Mutating a nanobody against GroES

The target is the bacterial co-chaperonin GroES: MFEKIKPLYDRVLVKRIEMDNQTPGGIIIPDAAKDKAQTGQVIAIGGGRVLSDGKVAPLQVKVGDLVYFGKYAGTEAGDDYIIIPESELLGTIQK

The starting binder is a nanobody, numbered sequentially along its chain: EVQLQASGGGFVQPGGSLRLSCAASGATSKLFLGGWFRQAPGKEREFVSAIDVLVPETHYYADSVKGRFTISRDNSKNTVYLQMNSLRAEDTATYYCAWSKNPDVDSDYDYWGQGTQVTVSS

Structure prediction before any mutation:
């Protein structure tokens, strides 16, 4: 259901990737640390950012991208789906 | 918890075809990828193919199977399929379906099936 949301304008639909609870040394990552920096996959993007002259600029992310964002970015839609304005995305993860 | 049911292996002559299926059930809402690995006796397990279950038309193949194998999905059944055509003796292996909670095809996969034997021999 939530995967069918089509974001408007500069918004991006992201599905959160569950954070691993353990580091390579077996140290448990506290829940607070997991809430500060989150990652997700872009599932859908809006039509673009509306500029002051009324033109529409393309977004800097595309479907399939991996992105970083803060705990409080965007709005939770459910089932780990989040709708986030492009400006609240912190970056993409290079492969 | 996720349970996997894989099927479709068997014996086939070179040039033949088989279709593998792998259904995921249980707590599947966190899954991003479904795919296949294989392992022949005395060799390391190797990647065969994977498909993103959320992003359309996003799939991956090992070079050794490109053009011969086709991965597909049916999200209504939480199932991935591997159509294996033009099979060769070197495709003989135990095929393992695997599912991941991470959309990165190169990450570790979280759930693994029991394996199904594919044997290609004259």
């Amino acid at each position: 259901m939530f995967e069918k949301i089509k974001p408007l304008y500069d918004r991006v639909l992201v599905k959160r990737i569950e954070m691993d609870n353990q580091t390579p040394g077996g140290i448990i990552i506290p829940d607070a640390a997991k809430d500060k920096a989150q990652t997700g996959q872009v599932i859908a993007i809006g039509g673009g950012r509306v500029l002051s002259d009324g033109k529409v600029a393309p977004l800097q992310v595309k479907v399939g991208d991996l992105v970083y964002f803060g705990k409080y970015a965007g709005t939770e839609a459910g089932d780990d789906y989040i709708i986030i304005p492009e400006s609240e995305l912190l970056g993409t993860i290079q492969k | 918890e996720v349970q996997l049911q894989a099927s479709g292996g068997g014996f086939v002559q070179p040039g033949g075809s088989l279709r593998l299926s792998c259904a995921a059930s249980g707590a599947t809402s966190k899954l991003f990828l479904g795919g296949w690995f294989r392992q022949a006796p005395g060799k390391e397990r190797e990647f065969v193919s994977a498909i993103d279950v959320l992003v359309p038309e996003t799939h991956y193949y090992a070079d050794s199977v490109k053009g011969r194998f086709t991965i597909s999905r049916d999200n209504s059944k939480n199932t991935v399929y591997l159509q294996m055509n033009s099979l060769r003796a070197e495709d003989t292996a135990t095929y393992y379906c695997a599912w991941s909670k991470n959309p990165d095809v190169d990450s570790d996969y979280d759930y693994w099936g029991q394996g199904t034997q594919v044997t290609v021999s004259s």

All the structures and binding outcomes here come from computation, and none has been measured.

The first variant is S29M. The binder's Ser29, in CDR1, hydrogen bonds through its backbone to Lys15 of the target. Methionine here is predicted to bind far worse than the starting design, which remains the incumbent. The variant has no reliable placement on the target, so there are no new contacts to read. A backbone bond can in principle survive a side-chain swap, which suggests that the long methionine crowds the site or changes the loop's shape.

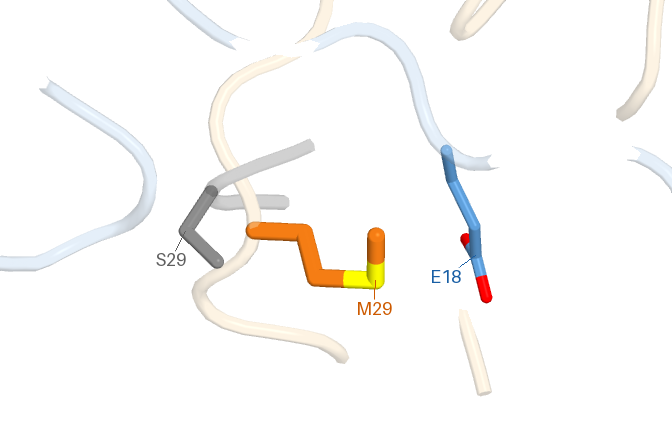
S29M laid onto the earlier design's pose near the target's Glu18, with the old side chain gray, the new one orange and target residues blue. Here and below, any dashes link polar atoms that lie close in one sampled model; some don't hold up in repeat predictions, and the text doesn't count them.

F32Q changes a CDR1 phenylalanine that rests against the target's Lys15, Ile17 and Gln41. Computed binding goes down sharply, and the model cannot settle on a bound arrangement. The ring probably covers Ile17 and the carbon stretches of the neighboring side chains, a job that a flexible, polar glutamine would do poorly.

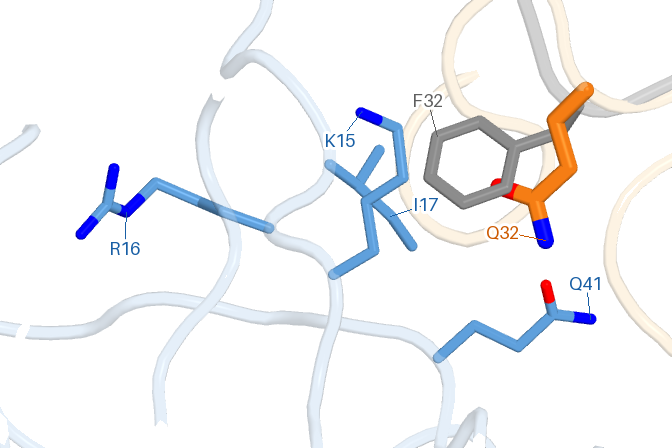
F32Q laid onto the earlier design's pose, with the target's Lys15, Arg16, Ile17 and Gln41.

F32L puts a leucine in place of the same ring, against the target's Lys15, Ile17 and Gln41. It is far inferior to the incumbent by the score. Again no dependable complex emerges. Since leucine is also hydrophobic, greasiness alone seems insufficient, and the size or flat face of phenylalanine may be what counts.

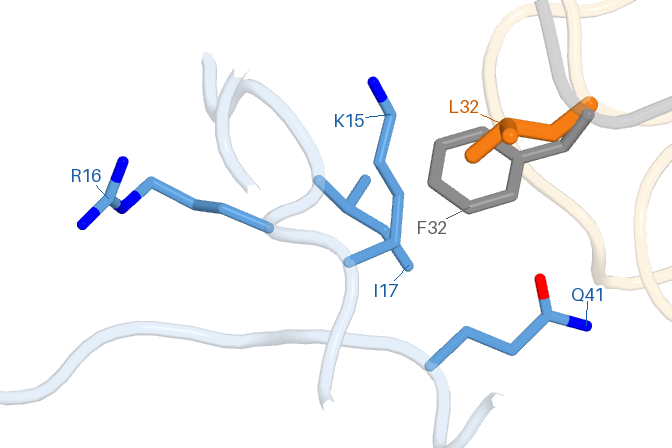
F32L with the target's Lys15, Arg16, Ile17 and Gln41.

In CDR2, L54F replaces a leucine that lies against Lys15 and Ile43 on the target's strands. The mutation is predicted to impair binding, and leucine stays. Phenylalanine touches the same residues, so the contacts alone do not account for the loss. Perhaps the larger, stiffer ring fits awkwardly while reaching nothing new.

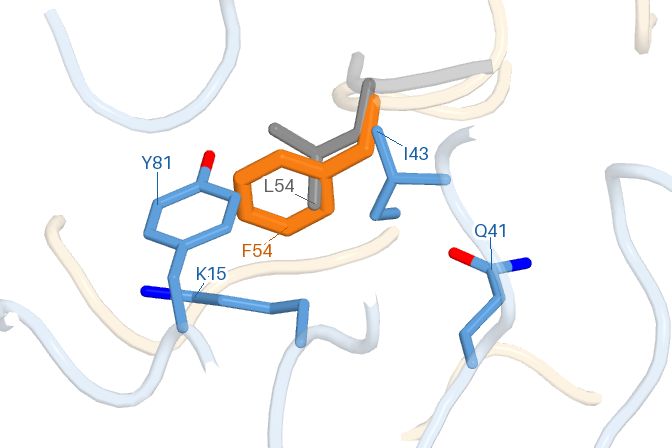
L54F with the target's Lys15, Gln41, Ile43 and Tyr81.

K30N alters a CDR1 lysine that both leans on the target's Glu18 and forms a salt bridge with it. This variant is predicted to bind much worse than the incumbent. Its position on the target is too uncertain to interpret. Asparagine is short and neutral, so it presumably gives up both the reach and the charge that suit an acidic partner.

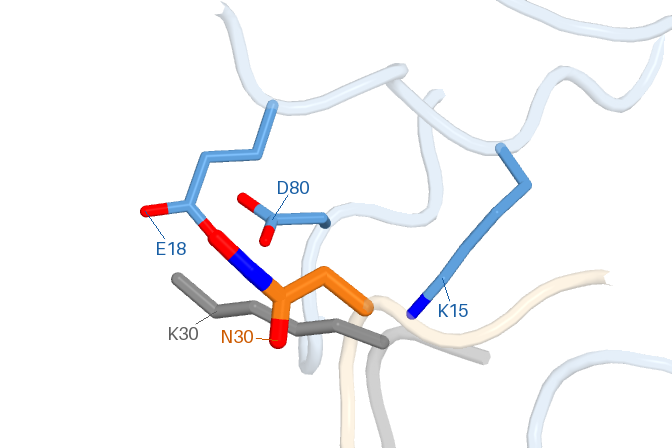
K30N with the target's Lys15, Glu18 and Asp80.

D52N changes a CDR2 aspartate that hydrogen bonds to the target's Gln41. Computed binding goes up, and this variant becomes the incumbent. Asn52 retains the bond to Gln41, while elsewhere the binder's Lys30 loses its salt bridge to Glu18. The contacts offer no obvious source for the gain. One plausible reading is that a neutral amide costs less to withdraw from water than a carboxylate, and a glutamine partner has no charge to repay that cost.

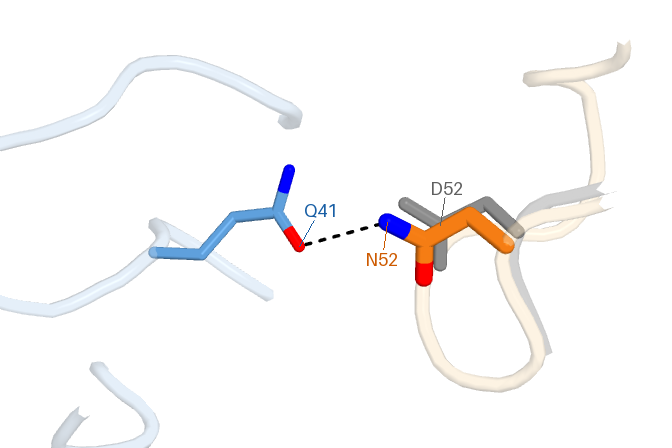
D52N with the target's Gln41.

With Asn52 in place, L54V shortens the leucine that meets the target's Lys15 and Ile43. It is predicted to bind about as well as the incumbent, so it is not adopted. Valine reaches the same partners. Nearby, the binder's Phe32 picks up contact with Arg16 and its Val55 loses contact with Val63. The full length of leucine appears to be unnecessary here.

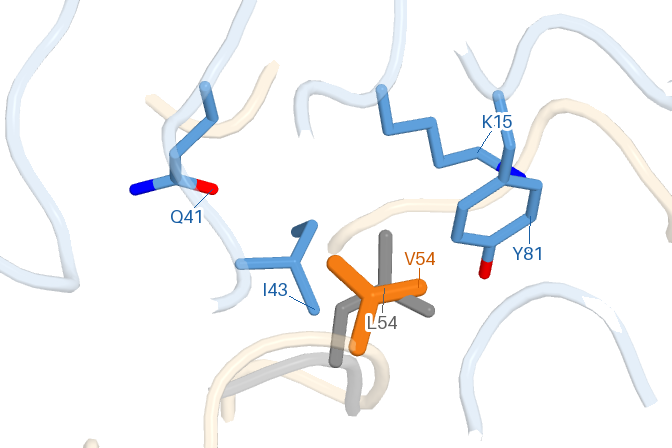
L54V with the target's Lys15, Gln41, Ile43 and Tyr81.

P103V targets a CDR3 proline nestled against Ile17, Gln41 and Leu66 of GroES. The mutation is expected to hurt badly, and proline is retained. Valine keeps those contacts and adds the target's Pro24, but the binder's Lys101 loses its salt bridge to Glu18. Proline restricts the backbone, so it may hold CDR3 in a shape that also positions Lys101. Touching more of the target does not necessarily make a better design.

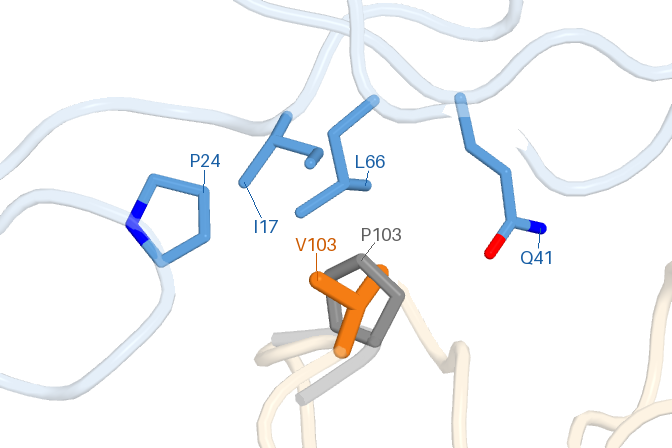
P103V with the target's Ile17, Pro24, Gln41 and Leu66.

K30R revisits the CDR1 lysine, which in the incumbent lies against the target's Glu18 and forms a salt bridge with Asp80. The two designs are about level by the score, and lysine stays. Arginine maintains the contact with Glu18 and bridges to both Glu18 and Asp80. Taken with the asparagine result, this suggests that a long, positive side chain is what matters, and that an extra exposed salt bridge adds little.

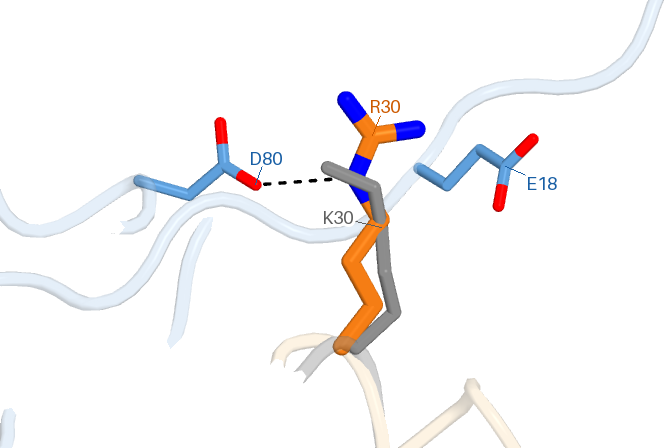
K30R with the target's Glu18 and Asp80.

D104W replaces a CDR3 aspartate that forms a salt bridge with Lys95, at the target's C-terminus. Computed binding falls below the incumbent's, so the mutation is dropped. Tryptophan settles against the target's Leu66 and Ile93, but the original bridge is gone, as is the one from the binder's Asp106 to Lys95. The new hydrophobic contact apparently does not make up for the lost charge pairing.

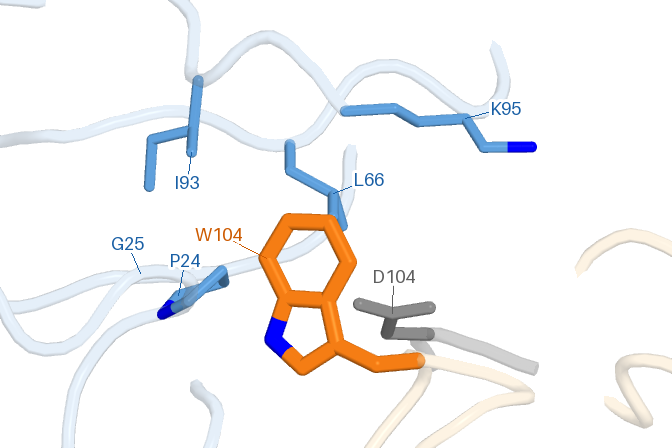
D104W with the target's Pro24, Gly25, Leu66, Ile93 and Lys95.

T58Q changes a CDR2 threonine that has no consistent contact with the target. The variant is superior by the score and takes over as the incumbent, now carrying D52N/T58Q. Gln58 hydrogen bonds to the target's Gln41 and to the backbone of Gly64, while the binder's Val55 no longer touches Gln41. The longer side chain likely spans a gap that threonine could not, and its amide can both donate and accept hydrogen bonds.

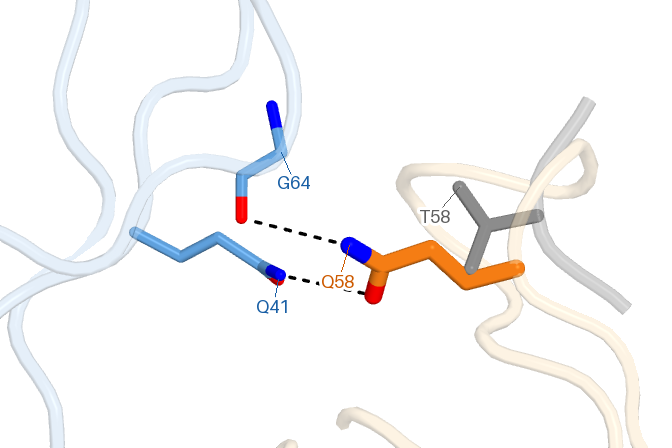
T58Q with the target's Gln41 and Gly64.

V55S swaps out the CDR2 valine that now sits against the target's Val63 and Gly64. Serine is predicted to impair binding severely, and valine remains. Ser55 hydrogen bonds to Gln41 in place of the old contacts, while the binder's Gln58 loses its bond to Gln41 and Pro103 loses touch with that residue too. The serine may compete for a partner that is already well served, besides leaving a nonpolar patch uncovered.

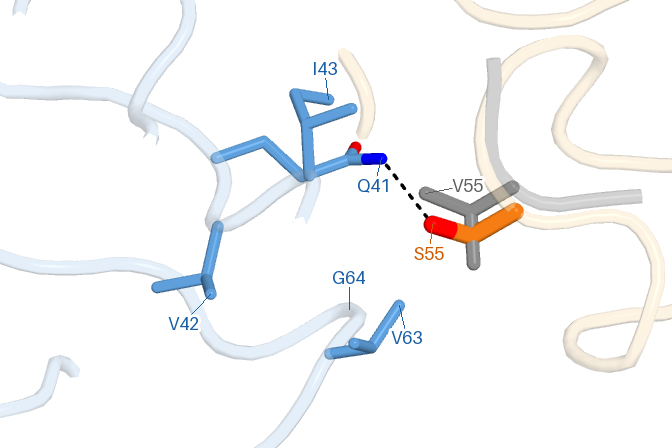
V55S with the target's Gln41, Val42, Ile43, Val63 and Gly64.

L54S places a serine where leucine contacts the target's Lys15 and Ile43. Computed binding is essentially unchanged, and the incumbent stands. Ser54 hydrogen bonds to Lys15. In CDR1, Ser29 gains contact with the target's Asp79, and the backbone of Leu31 bonds to Lys15. These gains may offset the lost hydrophobic contact, so this position seems much more forgiving of serine than its neighbor is.

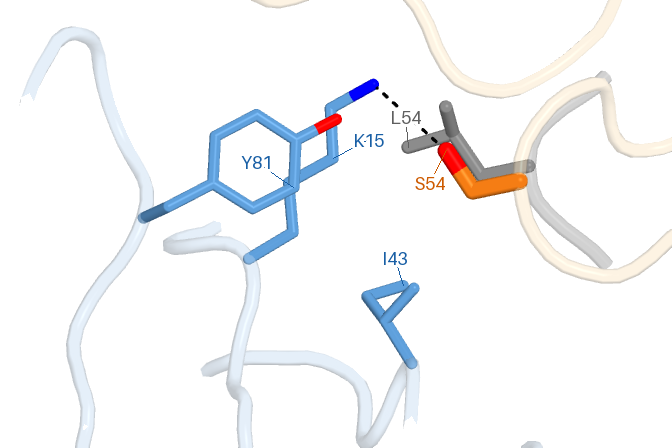
L54S with the target's Lys15, Ile43 and Tyr81.

L54E puts a negative charge in place of that leucine, beside the target's Lys15 and Ile43. The variant is predicted to bind far worse and is discarded. No trustworthy complex is obtained, so the cause is uncertain. Serine shows that polarity is tolerated, which points to the charge or length of glutamate. A carboxylate pressed toward Ile43 could be costly even with a lysine close by.

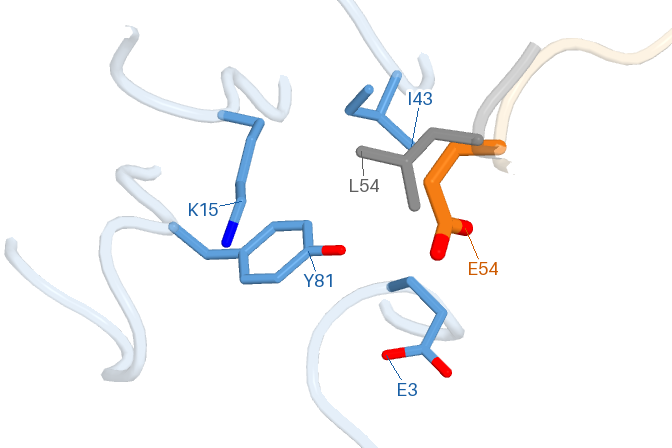
L54E laid onto the earlier design's pose, with the target's Glu3, Lys15, Ile43 and Tyr81.

F32K returns to the CDR1 phenylalanine, which in the incumbent rests on the target's Lys15 and Ile17. Computed binding drops steeply, and the model finds no convincing way to seat the nanobody. Lysine lacks the broad face of the ring, and it would probably bring a positive charge close to Lys15.

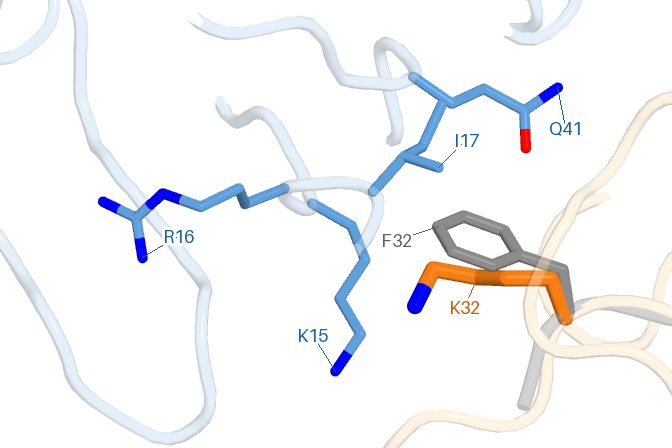
F32K laid onto the earlier design's pose, with the target's Lys15, Arg16, Ile17 and Gln41.

F32I substitutes a branched hydrophobic side chain for the ring that covers the target's Lys15 and Ile17. This is expected to hurt, and phenylalanine is kept. Isoleucine still touches Ile17 but no longer Lys15, consistent with a need for a side chain broad enough to span both. The contacts do not explain why its predicted loss is milder than leucine's, and the two were tried on different incumbents.

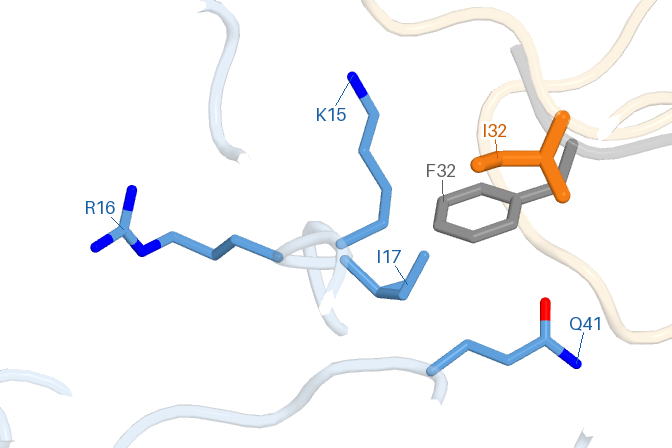
F32I with the target's Lys15, Arg16, Ile17 and Gln41.

The best design overall is D52N/T58Q, which has a confidently modelled interface and is predicted to bind far better than the starting nanobody: EVQLQASGGGFVQPGGSLRLSCAASGATSKLFLGGWFRQAPGKEREFVSAINVLVPEQHYYADSVKGRFTISRDNSKNTVYLQMNSLRAEDTATYYCAWSKNPDVDSDYDYWGQGTQVTVSS

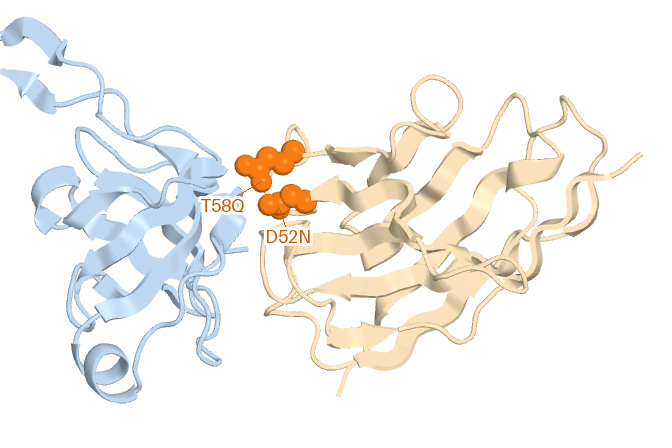
The whole final complex, with the target pale blue, the binder pale orange and the side chains that differ from the start as orange spheres.

The predictions favor a binder that combines nonpolar cover with neutral hydrogen bonding on this face of GroES. The binder's Phe32 covers the target's Lys15 and Ile17, and every replacement tried is predicted to bind worse. Val55 supplies nonpolar contact with the target's Val63 and Gly64, and Pro103 fits against Ile17, Gln41 and Leu66, probably while shaping CDR3. The target's Gln41 is best served by amides, namely Asn52 and Gln58, with the latter also reaching the Gly64 backbone.

Around that core, the models favor complementary charges. Lysine or arginine at binder position 30 faces the target's Glu18 and Asp80, and Asp104 and Asp106 pair with its Lys95. Lys101 also bridges to Glu18, though it was never varied. Binder position 54 has some freedom, accepting leucine, valine or serine, while Ser29, whose backbone bonds to the target's Lys15, is best left as it is.

On the binder, the predictions argue against methionine at 29, a short neutral residue at 30, loss of the ring at 32, an aromatic or acidic residue at 54, serine at 55 and valine at 103. They also disfavor giving up the salt bridge at 104 for a bulky hydrophobic contact.